Researcher: The target is a phage protein from Actinomycetota, with this sequence: MTAPLLEQLTAIADQEGLPIAVGLFTDSPAPATYLVATPLSDVFDVFADNRPGVEIEEVRLAVFTTGNYLTTRDRLTRGLLDADLTVTARRYVGFEADTGYHHYAIDVASHHQY

The starting minibinder is: DEDDDEREALLNYLRKLFRRLIELFEEYADNGDGGDGDDGVWILEEIIRIMDRIREIFIELLEN

Modelled complex:
């Protein structure tokens, strides 16, 4: 039995001491670093002919930080890989001049065989 | 057709994996130009993992 990807990501963020929310982060004032997890379109395929199949879940982890986003990126990437999750994309999205937050995106997938 | 939609989603995911793999090769080439480092080992390990995921997806496509 495999935990849903969002639950795994929440656990990883908690272990790293990184505040995380699903969909929208609403704490005020916002922390110096926080994460927003957004489920992406389901891309799984279920094998219907009595053979084992594959299920794929994908979530975008948005990193918002006033600090060094590369450090947070690398910490998260290593933690995700250590949890046997797949990083499918990483990219810098932009700087929010109004708030002073860097926005970095990490797309993460879990690969479940059953 | 429902099977076509599932196959398209799997192909779309496969495209993401190949894109990531190319990015990792580029990072390895850039970092490996002047020397060896632990970062190079990490990049190669991630490449191997991505290749393994690609292999698994191809097997699924062949069986479906």
């Amino acid at each position: 039995m495999t935990a849903p990807l969002l639950e795994q990501l929440t656990a990883i963020a908690d272990q790293e001491g990184l505040p995380i929310a699903v969909g929208l982060f609403t704490d005020s004032p916002a922390p110096a670093t926080y994460l927003v997890a957004t489920p992406l379109s389901d891309v799984f395929d279920v094998f219907a002919d009595n053979r084992p199949g594959v299920e794929i879940e994908e979530v975008r982890l948005a990193v918002f930080t006033t600090g060094n986003y590369l450090t947070t990126r690398d910490r998260l990437t290593r933690g995700l890989l250590d949890a046997d999750l797949t990083v499918t994309a990483r990219r810098y999205v932009g700087f929010e001049a109004d708030t002073g937050y860097h926005h970095y995106a990490i797309d993460v997938a879990s690969h479940h065989q059953y | 057709d429902e099977d076509d939609d599932e196959r398209e989603a799997l192909l779309n995911y496969l495209r993401k994996l190949f894109r990531r793999l190319i990015e990792l090769f580029e990072e390895y080439a850039d970092n490996g130009d002047g020397g060896d480092g632990d970062d190079g080992v990490w990049i190669l390990e991630e490449i191997i993992r991505i290749m393994d995921r690609i292999r698994e997806i191809f097997i699924e496509l062949l069986e479906n």

Modeller: Every structure here, and every verdict on whether binding rises, falls or holds, is computed rather than measured.

Researcher: Is binding gained or reduced with K16Q and E56P in the binder?

Modeller: Greatly reduced, by prediction. Binder Lys16, in the first helix, forms a salt bridge with target Glu58, while binder Glu56, in the second, hydrogen-bonds to target His111 and rests against it. The mutant cannot be placed reliably on the target. Glutamine removes a charge and proline tends to break helices, so either could be responsible.

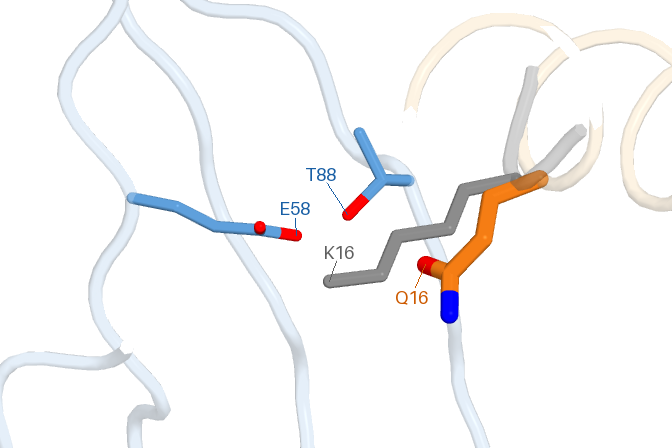
K16Q is overlaid on the earlier design's pose near target Glu58 and Thr88, with the old side chain gray, the new one orange and target residues blue. Here and below, any dashes link polar atoms that lie close in one sampled model; some don't hold up in repeat predictions, and the text doesn't count them.

Researcher: Explain what A9I does to binding.

Modeller: It leaves predicted binding about unchanged. Binder Ala9 touches target Val43, whereas isoleucine meets target Phe44. Binder Glu6 and Tyr13 also gain contact with target Val46 and His111, respectively. There seems to be room for a larger nonpolar group but no advantage, so alanine stays.

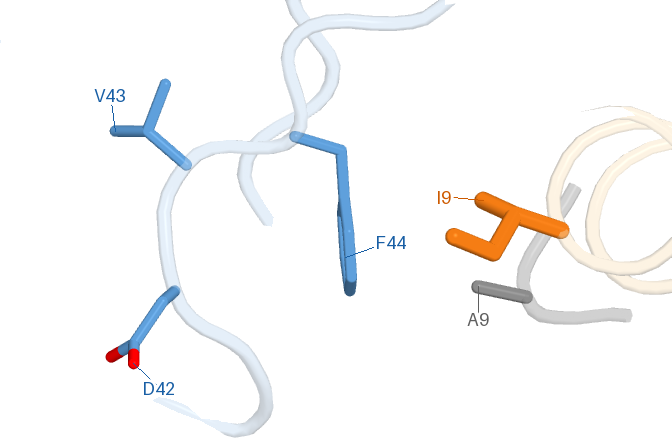
A9I is shown beside target Asp42, Val43 and Phe44.

Researcher: Would R20Y disrupt binding to the target?

Modeller: Yes, predicted binding is severely disrupted. Binder Arg20 lies against target Val87, Thr88 and Arg90. Removing a positive charge so near another might look helpful, yet the tyrosine mutant has no dependable bound arrangement. Perhaps a rigid ring suits this stretch of strand less well than a flexible chain.

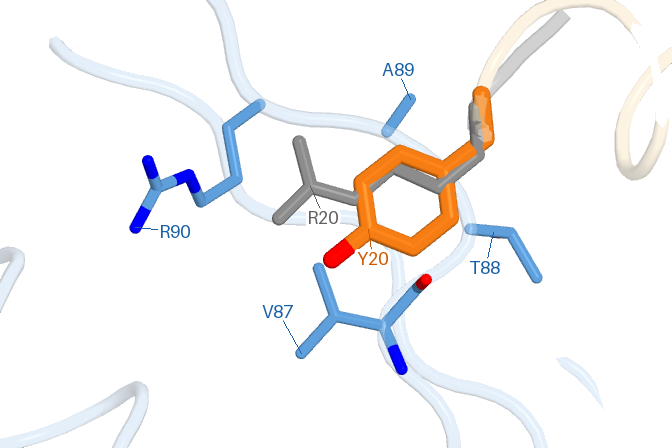
R20Y is overlaid on the earlier pose beside target Val87, Thr88, Ala89 and Arg90.

Researcher: Is binding gained or reduced with E60S?

Modeller: Neither; it is predicted to stay much the same. Binder Glu60 touches target Val54 but sits near the like charge of target Asp45. Serine instead hydrogen-bonds to target Gln113, and binder Trp42 loses contact with target Leu81. The gains and losses may cancel, and the substitution is not kept.

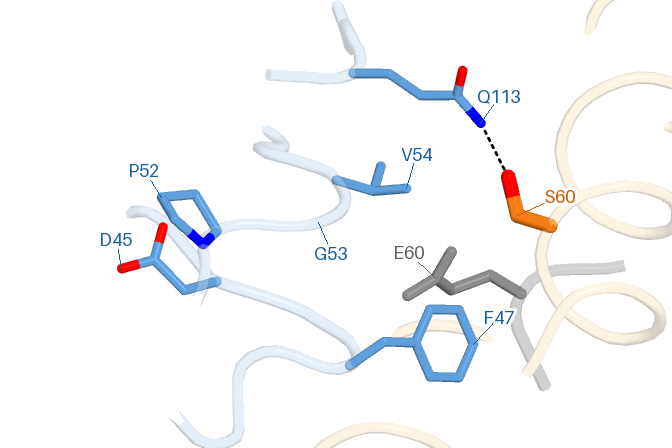
E60S is shown with target Asp45, Phe47, Val54 and Gln113.

Researcher: What does E63W do to binding?

Modeller: It impairs predicted binding. Binder Glu63, at the end of the second helix, only grazes target Asp49 and Arg51. Tryptophan settles against that arginine, and binder Ala9 reaches target Phe44. However, binder Arg20 loses its packing with target Arg90, as does binder Trp42 with target Arg78. A gain at the tip may cost more useful contacts elsewhere.

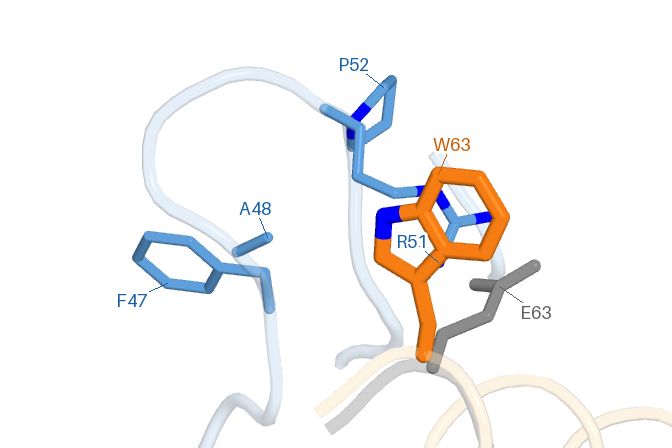
E63W is shown with target Phe47, Ala48, Arg51 and Pro52.

Researcher: Would E56L disrupt binding?

Modeller: Yes, the predicted loss is large. Leucine cannot reproduce the hydrogen bond from binder Glu56 to target His111, and no reliable complex emerges. Since leucine is comfortable in helices, this suggests that the glutamate's polarity or charge matters.

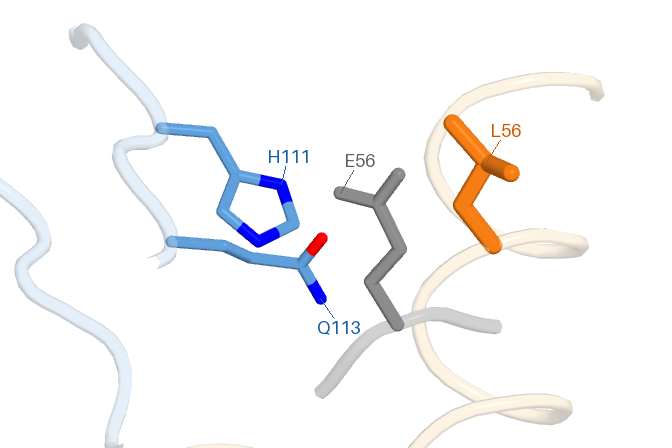
E56L is shown near target His111 and Gln113.

Researcher: Is binding gained or reduced with Y13L and R20Y together?

Modeller: Sharply reduced, in the prediction. Binder Tyr13 normally lies across target Ile56, Thr88 and Ala109, adjoining the patch under binder Arg20. With both replaced, the binder's position is uncertain. R20Y already does this alone, so the leucine's effect is unknown. The starting sequence remains the best design so far.

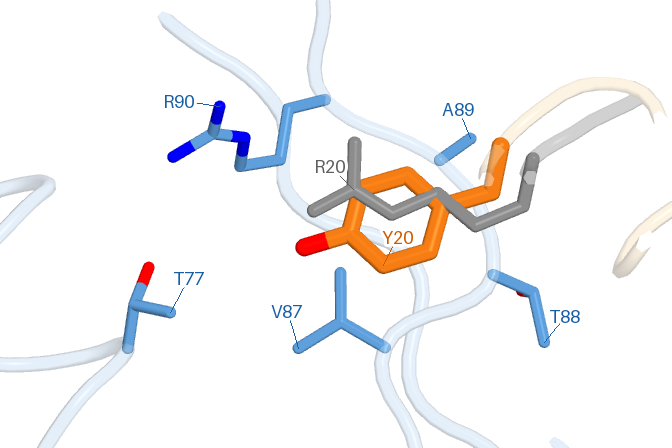
R20Y is shown with target Thr77, Val87, Thr88, Ala89 and Arg90.

Researcher: Explain what R49H does to binding.

Modeller: It greatly enhances predicted binding. Binder Arg49, midway along the second helix, touches target Leu81 and hydrogen-bonds to its backbone. Histidine nestles against target Leu81, Asp84 and Thr86, hydrogen-bonding to that threonine and to the backbone of target Leu85. The compact polar ring seems to fit where the target's helix turns through a loop into a strand. That apparently outweighs binder Glu46 leaving target Leu81 and binder Arg53 losing its hydrogen bond to target Thr86. This mutant becomes the best design so far.

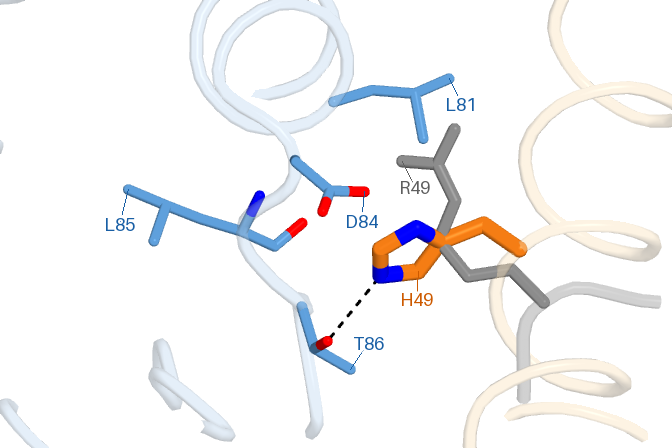
R49H is shown among target Leu81, Asp84, Leu85 and Thr86.

Researcher: Would adding D3R and E63A disrupt binding?

Modeller: No, the pair enhances predicted binding. Binder Asp3 has no lasting contact with the target, and arginine there just brushes target Phe47, Ala48 and Asp49. Binder Glu63 skims target Arg51, while alanine makes no stable contact. These contacts hardly explain the gain. Reducing the binder's negative charge may help against an acidic target, but neither substitution can be credited alone. Both are carried forward with R49H.

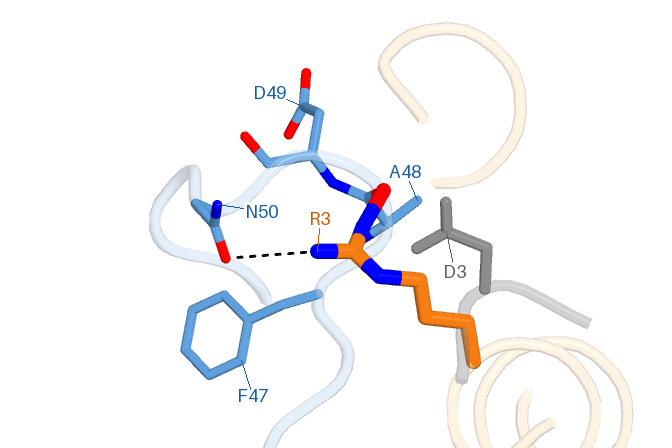
D3R is shown near target Phe47, Ala48, Asp49 and Asn50.

Researcher: Is binding gained or reduced with Y13K and W42Y?

Modeller: Predicted binding is heavily reduced. In the best design so far, binder Tyr13 covers target Ile56 and Ala109, and binder Trp42 lies along the target helix at Arg78, Leu81 and Asp82. The mutant has no trustworthy placement. Lysine would bring charge to a nonpolar patch and tyrosine offers less surface than tryptophan, but their effects cannot be separated.

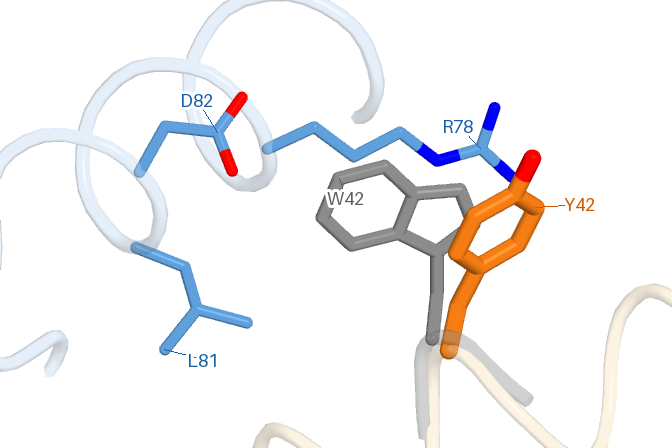
W42Y is overlaid on the earlier pose beside target Arg78, Leu81 and Asp82.

Researcher: What do R20Y and W42F together do to binding?

Modeller: They impair predicted binding. Binder Tyr20 keeps the arginine's packing partners, adds target Ala89 and hydrogen-bonds to target Arg90. Binder Phe42 holds target Arg78 and Leu81, exchanging Asp82 for Thr77. Binder Glu46 gains contact with target Thr77 and a salt bridge to target Arg90, and binder Glu6 meets target Val54. Yet target His111 loses its packing with binder Arg53 and its hydrogen bond with binder Glu56, which may matter more than those additions.

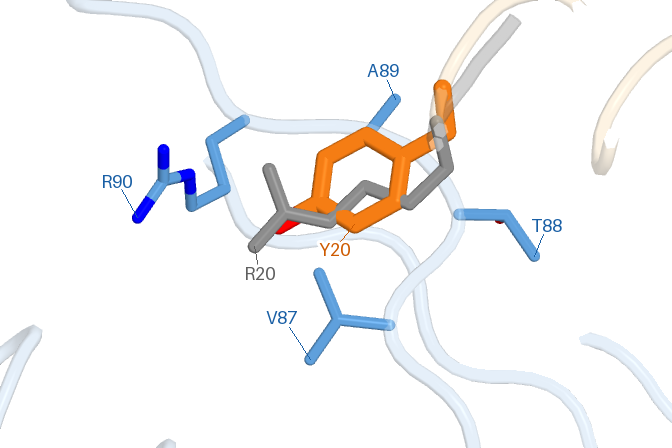
R20Y, from the double mutant, is shown with target Val87, Thr88, Ala89 and Arg90.

Researcher: Would R20Y alone disrupt binding in the best design so far?

Modeller: Yes, modelled binding drops steeply. Tyrosine again adds target Ala89 to the arginine's partners, and binder Glu46 again reaches target Thr77 and Arg90. But binder Glu56 loses its hydrogen bond to target His111, and this time the tyrosine makes none to target Arg90. The comparison suggests that W42F softens the harm of R20Y without undoing it.

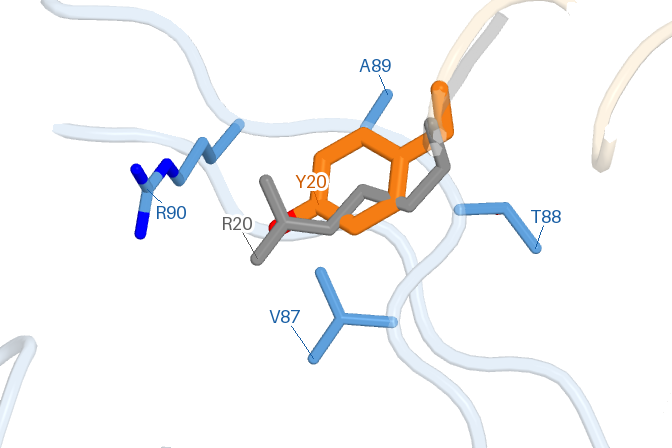
R20Y is shown beside target Val87, Thr88, Ala89 and Arg90.

Researcher: Is binding gained or reduced with W42F and E60S?

Modeller: Neither; predicted binding is essentially level. Binder Phe42 again trades target Asp82 for Thr77. Where binder Glu60 rests on target Val54, serine only skirts that residue and target Phe47, Pro52 and Gly53. Binder Tyr13, Glu56 and Ala63 pick up target Glu58, Gln113 and Pro52, respectively, perhaps compensating for the smaller side chains. The pair is not kept.

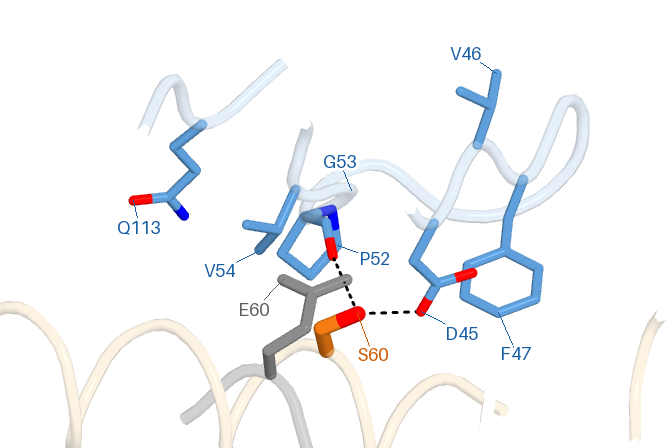
E60S is shown with target Phe47, Pro52, Gly53, Val54 and Gln113.

Researcher: Explain what N64Q does to binding.

Modeller: It leaves computed binding about where it is. Asn64, the binder's last residue, touches target Ala48, while the longer glutamine finds no lasting partner. Packing against target His111 passes from binder Arg53 to binder Glu56. The terminal contact appears to contribute little, and asparagine stays.

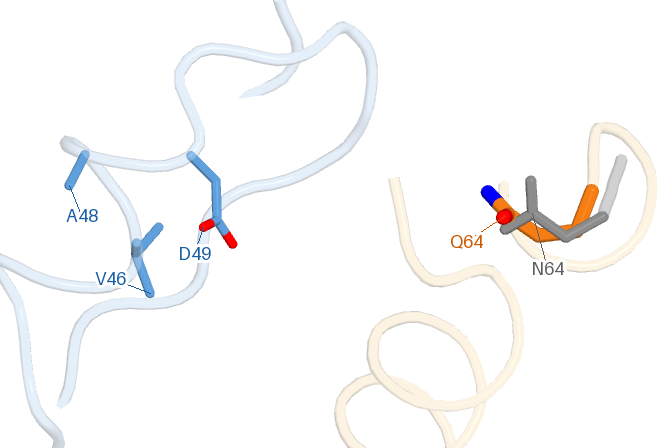
N64Q is shown near target Val46, Ala48 and Asp49.

Researcher: Would Y13F disrupt binding?

Modeller: Yes, binding is predicted to weaken. Phenylalanine retains the contacts of binder Tyr13 with target Ile56 and Ala109, and adds target His111. That histidine gains a hydrogen bond with binder Glu60 but loses its packing with binder Arg53. The tyrosine hydroxyl seems useful, though the contacts do not clearly show why.

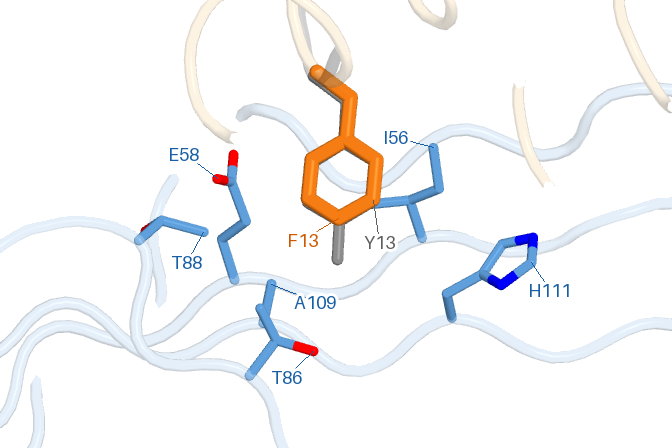
Y13F is shown among target Ile56, Glu58, Thr86, Thr88, Ala109 and His111.

Researcher: Is binding gained or reduced with M51K?

Modeller: Greatly reduced, by prediction. Binder Met51 has no persistent contact with the target, yet the lysine mutant yields no convincing complex, so interface contacts offer no explanation. Methionine may help hold the binder's helices together, in a place where a charge would unsettle the fold.

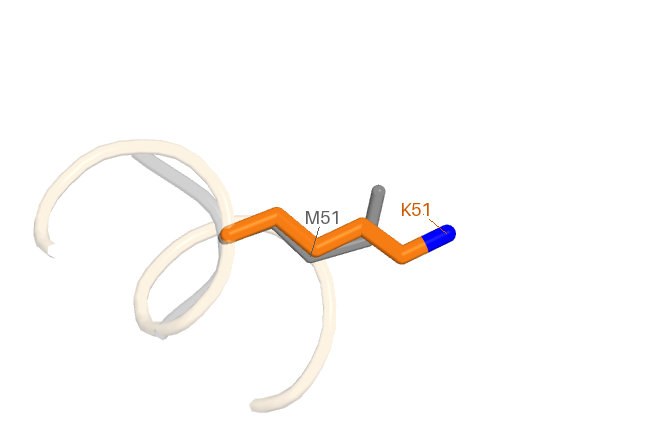
M51K is overlaid on the earlier pose, with no target residue close enough to draw.

Researcher: Which design is best overall?

Modeller: The one carrying D3R, R49H and E63A, which has a confidently modelled interface and is predicted to bind far better than the start: DERDDEREALLNYLRKLFRRLIELFEEYADNGDGGDGDDGVWILEEIIHIMDRIREIFIELLAN

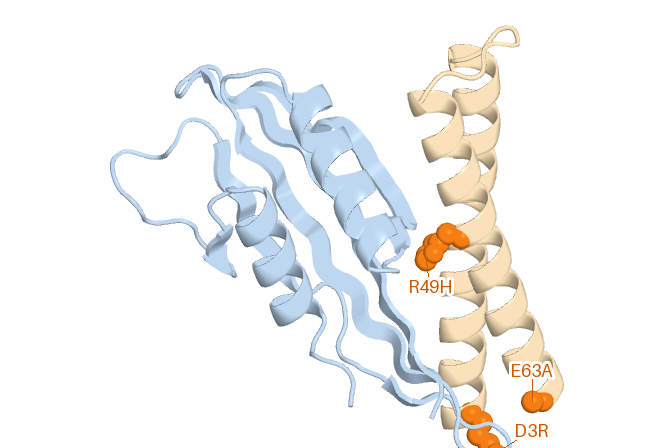
The whole final complex shows the target in pale blue and the binder in pale orange, with the side chains changed by D3R, R49H and E63A as orange spheres.

Researcher: What does this target want from a binder?

Modeller: The predictions favor histidine at binder position 49, hydrogen-bonding to target Thr86 and the Leu85 backbone, and glutamate at 56, bonding to target His111, which binder Arg53 and Ile57 also touch. On the first helix, they favor tyrosine at 13 over target Ile56 and Ala109, and flexible arginine at 20 along target Val87, Thr88 and Arg90. An aromatic ring at binder position 42 covers the target helix: tryptophan, or phenylalanine, which is tolerated alongside E60S.

Modelled salt bridges join binder Lys16, Glu27, Asp39 and Arg53 to target Glu58, Arg90, Arg78 and Asp84, respectively, though their individual worth is unknown. Less negative charge near the binder's ends may help, and its positions 9, 60 and 64 allow some variation.

In the binder, the predictions argue against tyrosine at 20, phenylalanine at 13, leucine and probably proline at 56, tryptophan at 63 and lysine at 51. They also caution against adding contacts at the expense of those already made with target His111.